Mutating a nanobody against a Tremellomycetes Cx9C domain protein

The target is the IMS import disulfide relay-system CHCH-CHCH-like Cx9C domain-containing protein from Tremellomycetes.

Target sequence: MDLSYNVVAANCATQMAKYQECVLKNQAGDWNQICRPEGRALAACADAAVPHLAELKASCAEQIATYRQCLEKHSSQPDEVISKNCGGLMKTLWECTEKTVADIEKREAGEKKLI

Starting nanobody, numbered sequentially along the chain: EVQLVESGGGVVQPGGSLRLSCAASGFTVRDYGMYWYRQAAGIERELIASIKSSGRTNYVDSVKGRFTISRDNSENTMYLQMNSLRAEDTGLYYCARDSHKDPLLILLLNDFELYWGQGTLVTVSS

Backbone model:
């Protein structure tokens, strides 16, 4: 399963360009809030373009939220400090995604067997 | 603390070559997805080349076969070798870095914003 960013760049170029332009124009302000419509449009395009991404997000929503909160708390700090303080939460998120991918792959293997 | 500084731009004749550099500080270039974008007057920034942490590269059709993205981990620098330059290649060239080392985290967190350099100008004229 290819969950690479390149799939988004290839299939969502318009949404990416609009989002990046909005962020660049609003760097001095609250661009997170100002560019939220462009960000939601890009996220929706990515969910449609990357197989099973929406399912991964739904299955691991709690772990995603917890990790995001940790990143926000430490957002001004060097990468090494972020890794030290949030690494356990990243590992928990990774375990959730690995389990979900494995469950999806078992489901798809079973579907092929019925053909 | 994350900084990207482009250099190597200049004036060159059609058919000529330039090598752009993107010197990175505050992070290790090899660990991240890195990109070259260009911007011609009156147009939005255009992705032209990418290199993943694995070393896998990708190019848009308009530069394929003419441009080569690479990196030098000992110099912590990404490069864009531009050959067979055309007038249409004129523009401001930016390097950019992904928000996270792992592409899956970018997708899961919806963190699509890039870290940008300030750009280096390439002019291809007779």
């Amino acid at each position: 399963m290819d969950l690479s960013y390149n799939v988004v760049a290839a299939n969502c170029a318009t949404q990416m360009a609009k989002y990046q332009e909005c962020v660049l124009k609003n760097q001095a302000g609250d661009w997170n809030q100002i560019c939220r419509p462009e960000g939601r449009a890009l996220a929706a395009c990515a969910d449609a373009a990357v197989p099973h991404l929406a399912e991964l997000k739904a299955s691991c929503a709690e772990q995603i939220a917890t990790y995001r909160q940790c990143l926000e708390k430490h957002s001004s700090q060097p990468d090494e400090v972020i890794s030290k303080n949030c690494g356990g939460l990243m590992k928990t998120l990774w375990e959730c995604t690995e389990k979900t991918v494995a469950d999806i792959e078992k489901r798809e293997a079973g579907e092929k067997k019925l053909i | 603390e994350v900084q990207l500084v482009e250099s190597g731009g200049g004036v060159v004749q059609p058919g000529g070559s330039l090598r752009l550099s993107c010197a990175a500080s505050g992070f290790t270039v090899r660990d991240y997805g890195m990109y070259w974008y260009r911007q011609a007057a009156g147009i939005e920034r255009e992705l032209i080349a990418s290199i993943k942490s694995s070393g896998r590269t990708n190019y848009v059709d308009s530069v394929k076969g003419r441009f080569t993205i690479s990196r030098d981990n000992s110099e912590n620098t990404m490069y864009l070798q531009m050959n067979s330059l055309r007038a249409e290649d004129t523009g401001l060239y930016y390097c950019a870095r992904d928000s996270h080392k792992d592409p899956l985290l970018i997708l899961l967190l919806n963190d699509f914003e890039l870290y940008w350099g300030q750009g280096t100008l390439v002019t291809v004229s007779s």

All structures and outcomes described here are computed predictions, and none has been measured in the lab.

The first candidate changes Ile106 to Pro in the binder's CDR3, and predicted affinity decreases. Isoleucine rests against target Tyr5, whereas proline finds no steady partner. Proline also restricts the backbone, which may explain why nearby Leu105 and Leu109 lose packing against target Met90 and Arg68. New contacts appear elsewhere, but the starting nanobody remains the current lead.

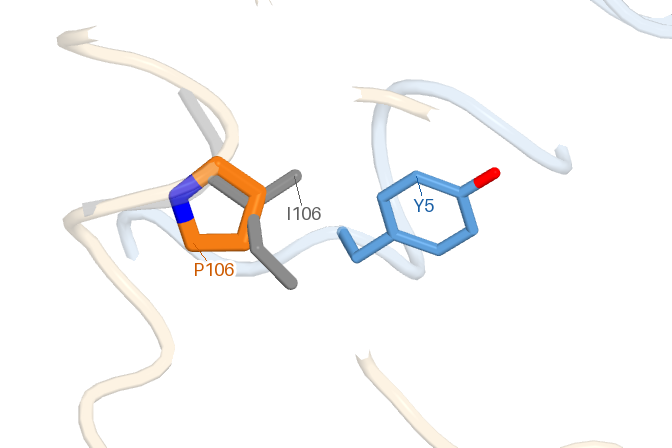
Ile106 to Pro beside target Tyr5, with the old side chain in gray, the new one in orange and the target in blue. Here and below, any dashes link polar atoms that lie close in one sampled model; only those that persist from model to model count as bonds in the text.

Glu113 to Lys, also in CDR3, is computed to be favorable. Glutamate touches target Trp31, and lysine keeps that contact while reaching target Val23. Its longer hydrocarbon stem plausibly suits this nonpolar patch, though the charge reversal could also matter. Contacts with target Asp79 and Tyr67 are lost elsewhere, yet this becomes the current lead.

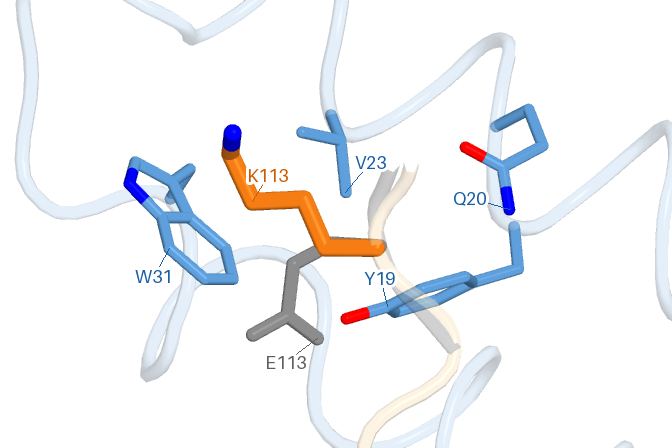
Glu113 to Lys with target Tyr19, Gln20, Val23 and Trp31.

In CDR2, Arg56 to Val leaves predicted affinity about the same. Arginine forms a salt bridge with target Asp2, and valine makes no lasting contact. A charge pair on a terminal loop may be worth little, since water competes for both partners. The current lead keeps Arg56.

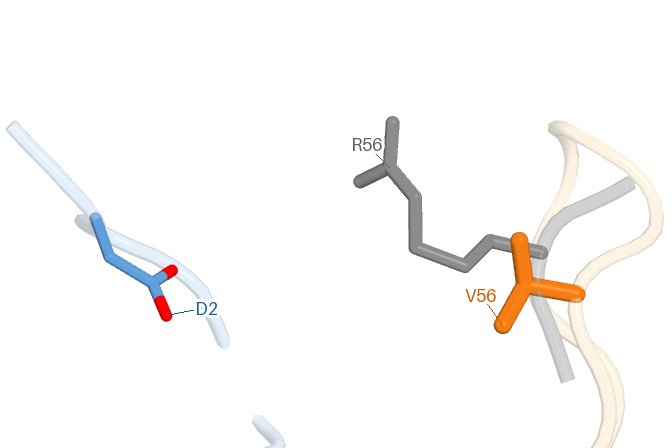
Arg56 to Val near target Asp2.

With Phe27 to Asn in CDR1, the modelled interface improves. Neither residue contacts the target steadily, so there is no direct explanation. Binder Ile106 and Leu107 do gain packing against target Tyr5, which suggests an indirect effect on how CDR3 sits. Asn27 joins Lys113 in the current lead.

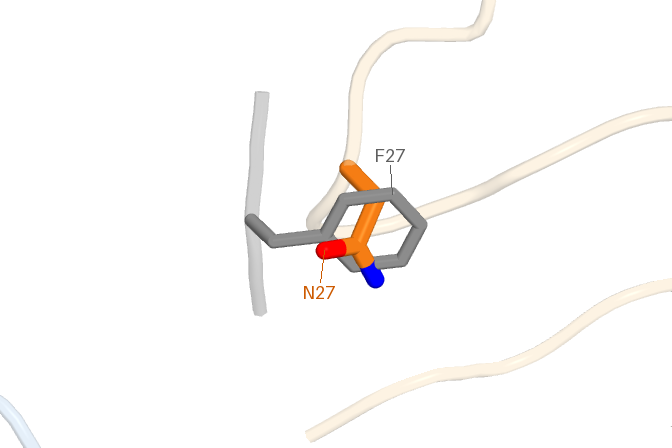
Phe27 to Asn, with no target residue near enough to draw.

Asn58 to Glu in CDR2 is computed to be neutral. Both side chains hydrogen bond to target Asn6, and glutamate also packs against it. One polar partner seems about as good as the other, and the mutation is not kept.

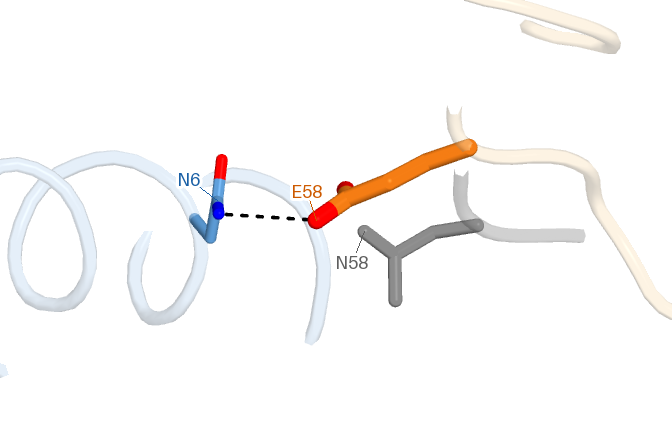
Asn58 to Glu next to target Asn6.

Changing Phe112 to Trp in CDR3 has little predicted effect. Phenylalanine sits in a hydrophobic pocket formed by target Tyr5, Met16, Tyr19 and Leu42, with a backbone hydrogen bond to target Gln20. Tryptophan preserves all this and reaches target Val8 and Ala46, while binder Leu107 loses touch with Tyr5. The pocket apparently accepts a larger ring without rewarding it, so Phe112 stays.

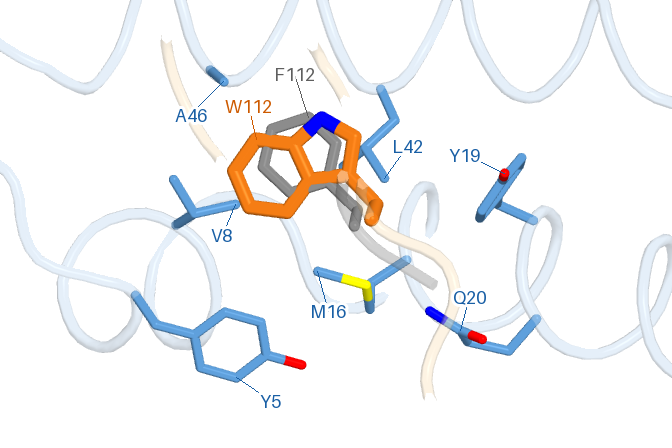
Phe112 to Trp among target Tyr5, Val8, Met16, Tyr19, Gln20, Leu42 and Ala46.

The next candidate pairs Tyr35 to Val in CDR1 with Phe112 to Met, and predicted affinity is essentially unchanged. Tyr35 only grazes target Tyr5, so valine has little contact to lose. Methionine trades target Tyr19 for Val8 but keeps the other pocket contacts, and binder Leu104 picks up target Thr97. A long, flexible hydrophobic chain seems able to replace the ring, at least in this pairing. Neither mutation is carried forward.

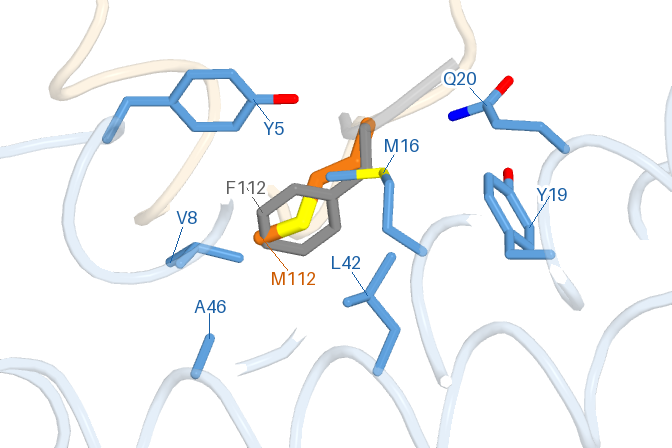
Phe112 to Met among target Tyr5, Val8, Met16, Tyr19, Gln20, Leu42 and Ala46.

Asp98 to Glu together with Leu108 to Phe, both in CDR3, leaves the modelled interface about as good as before. Glutamate packs against target Tyr5, which aspartate hardly reaches. Phenylalanine retains leucine's contacts with target Leu56, Ile64 and Leu93, adding Leu53, Lys57, Thr97 and a backbone hydrogen bond to Arg68. Elsewhere, contacts form with target Ala9 and Ala43, but binder Leu104, Leu107 and Phe112 lose target Trp94, Tyr5 and Met16, respectively. The gains and losses may cancel, and the current lead stands.

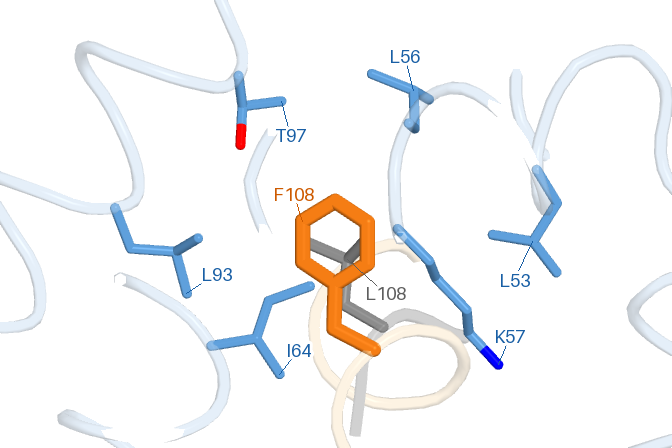
Leu108 to Phe with target Leu53, Leu56, Lys57, Ile64, Leu93 and Thr97.

Combining Leu107 to Ile with Phe112 to Ser in CDR3 is computed to be strongly unfavorable. In the current lead, Leu107 lies against target Tyr5 and Leu53 while Phe112 fills its pocket. The mutant cannot be placed reliably on the target, so its contacts are unknown. A small polar serine in a hydrophobic pocket is a likely cause, but the two mutations cannot be separated here. Both are dropped.

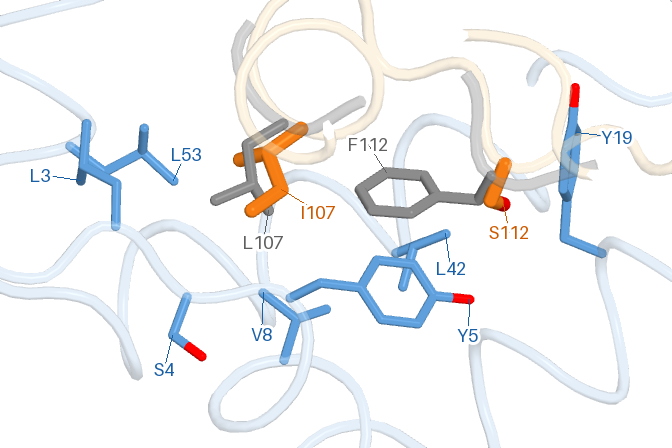
Leu107 to Ile and Phe112 to Ser with target Leu3, Ser4, Tyr5, Val8, Tyr19, Leu42 and Leu53.

For Lys52 to Leu in CDR2 plus Leu104 to Asp in CDR3, the predicted effect is positive. Lys52 only brushes target Asn6, and its replacement has no steady contact. Asp104 keeps leucine's packing against target Leu3 and Trp94, adds target Met1, and hydrogen bonds to the Leu3 backbone. A carboxylate can accept a bond from an exposed loop amide, which a leucine side chain cannot do.

The neighbors adjust too. Binder Asp98 now hydrogen bonds to target Tyr5, Pro103 packs against that same tyrosine, and Leu108 exchanges target Leu56 and Leu93 for Thr97. Neither mutation is tested alone, so the credit belongs to the pair, and both enter the current lead.

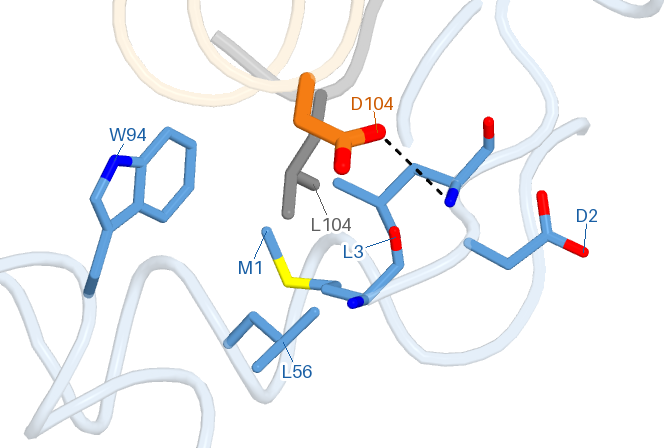
Leu104 to Asp with target Met1, Asp2, Leu3, Leu56 and Trp94.

On changing Leu107 to Val in CDR3, predicted affinity decreases. Leucine spans target Leu3, Tyr5, Val8, Val50 and Leu53. Valine keeps the backbone hydrogen bond to target Lys57, but packs only against Leu3 and Leu53. It is probably too short for this hydrophobic cluster, and packing gained elsewhere does not compensate. Leu107 is retained.

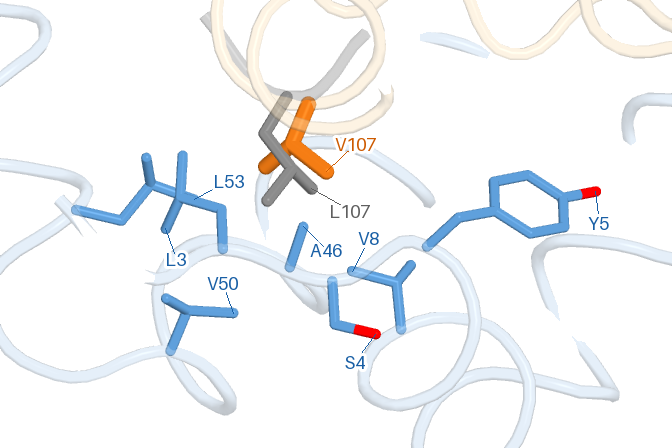
Leu107 to Val among target Leu3, Ser4, Tyr5, Val8, Ala46, Val50 and Leu53.

Pro103 to Asp in CDR3 makes the modelled interface deteriorate sharply. Proline lies against target Tyr5, whereas aspartate merely skims target Leu3 and Ser4. Binder Asp98 loses its hydrogen bond to Tyr5, and framework Arg45 comes away from target Leu24. Proline likely supplies both a nonpolar surface and a loop shape that aspartate cannot match, and it stays in the current lead.

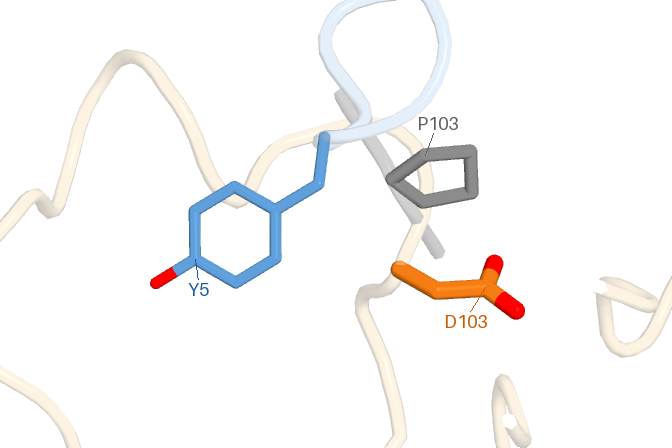
Pro103 to Asp beside target Tyr5.

Phe112 to Leu has a large negative predicted effect. Leucine holds on to target Tyr5, Leu42 and the backbone bond to Gln20, but loses Met16 and Tyr19. Binder Asp98 and Pro103 also let go of Tyr5, and Asp104 of target Met1. Since tryptophan and methionine are tolerated in an earlier lead, the pocket seems to need reach as well as hydrophobicity. The mutation is discarded.

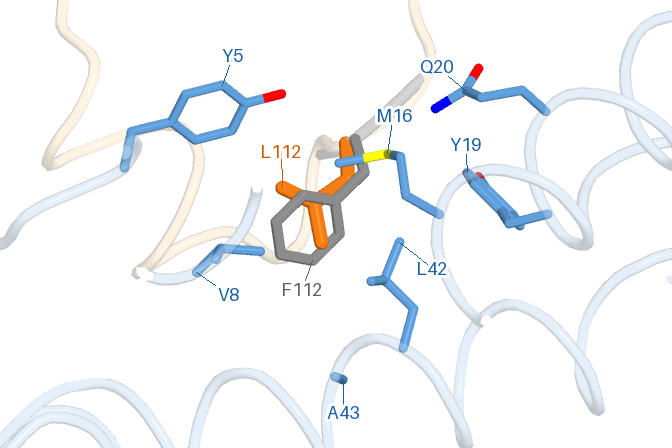
Phe112 to Leu among target Tyr5, Val8, Met16, Tyr19, Gln20, Leu42 and Ala43.

When Phe112 to Leu comes with Leu114 to Arg in CDR3, predicted affinity again decreases greatly. Arginine keeps Leu114's packing and backbone bond with target Gln20 and adds a hydrogen bond to target Tyr5. Leu112 touches target Tyr19 this time but still misses Met16, and binder Leu108 loses target Thr97. An underfilled pocket remains a plausible cause, although Met16 alone may not explain it, because the Leu108 to Phe candidate loses that contact at no net cost. Neither mutation is kept.

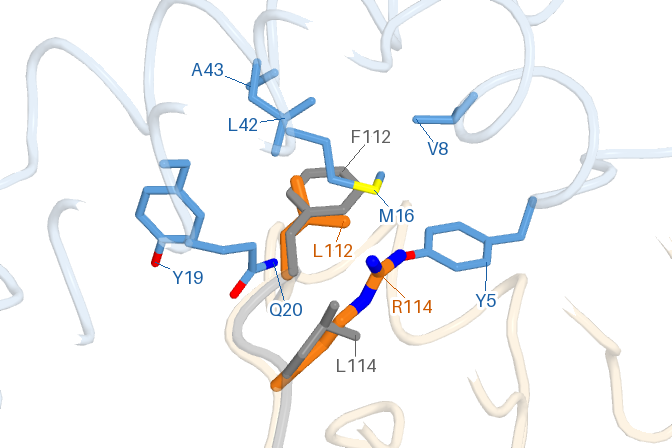
Phe112 to Leu and Leu114 to Arg with target Tyr5, Val8, Met16, Tyr19, Gln20, Leu42 and Ala43.

Leu109 to Gln in CDR3 is computed to be highly unfavorable. Leucine rests on target Tyr67 and makes a backbone hydrogen bond to target Arg68. With glutamine the binder shifts position, leaving this residue in only faint contact with target Ser4 and Tyr5. Framework Leu47 gains Tyr5, but binder Asp98 and Arg45 lose their hold on target Tyr5 and Leu24. This suggests that the nonpolar side chain helps anchor the loop, and the current lead is unchanged.

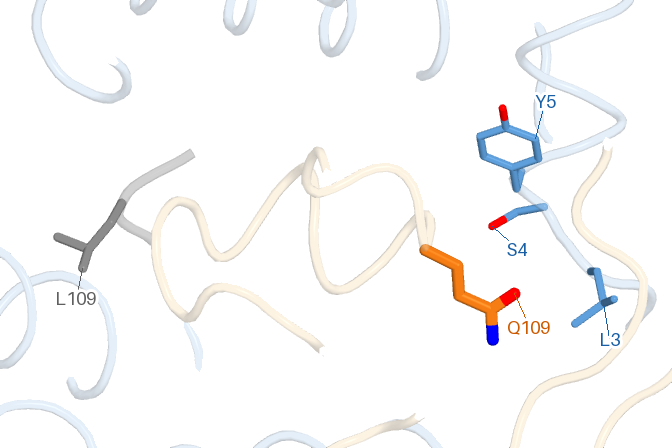
Leu109 to Gln, with the old binder overlaid on the new pose, near target Leu3, Ser4 and Tyr5.

The best design overall carries Phe27 to Asn, Lys52 to Leu, Leu104 to Asp and Glu113 to Lys. It is predicted to be far better than the starting nanobody, and its interface is modelled with confidence.

Final sequence: EVQLVESGGGVVQPGGSLRLSCAASGNTVRDYGMYWYRQAAGIERELIASILSSGRTNYVDSVKGRFTISRDNSENTMYLQMNSLRAEDTGLYYCARDSHKDPDLILLLNDFKLYWGQGTLVTVSS

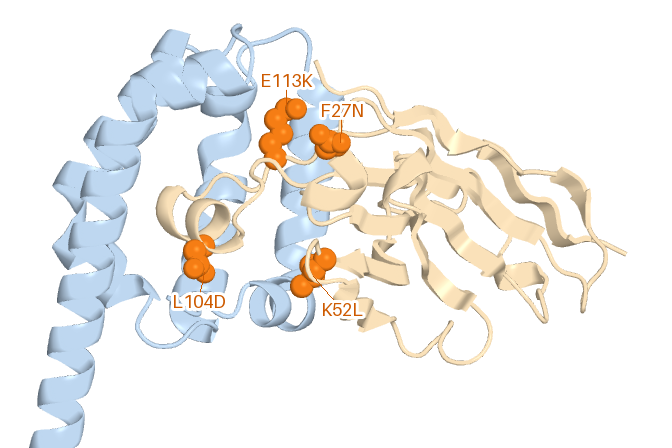
The whole final complex, with the target in pale blue, the binder in pale orange and the side chains that differ from the start as orange spheres.

Against this target, the predictions favor a largely hydrophobic CDR3 that carries most of the interface. Binder position 112 does best with an aromatic or long nonpolar side chain in the pocket around target Tyr5, Met16, Tyr19 and Leu42. Leucine is favored at 107 for the cluster around target Val8, Val50 and Leu53, and at 109 against target Tyr67, as is proline at 103 against target Tyr5.

Around that core, the predictions favor Lys113 beside target Val23 and Trp31, Asp104 at the target's N-terminal backbone together with Leu52, and Asn27 away from the interface. They argue against shortening 107, putting leucine or probably serine at 112, and placing aspartate at 103 or glutamine at 109. The candidates with larger rings at 108 or 112 add contacts without raising predicted affinity.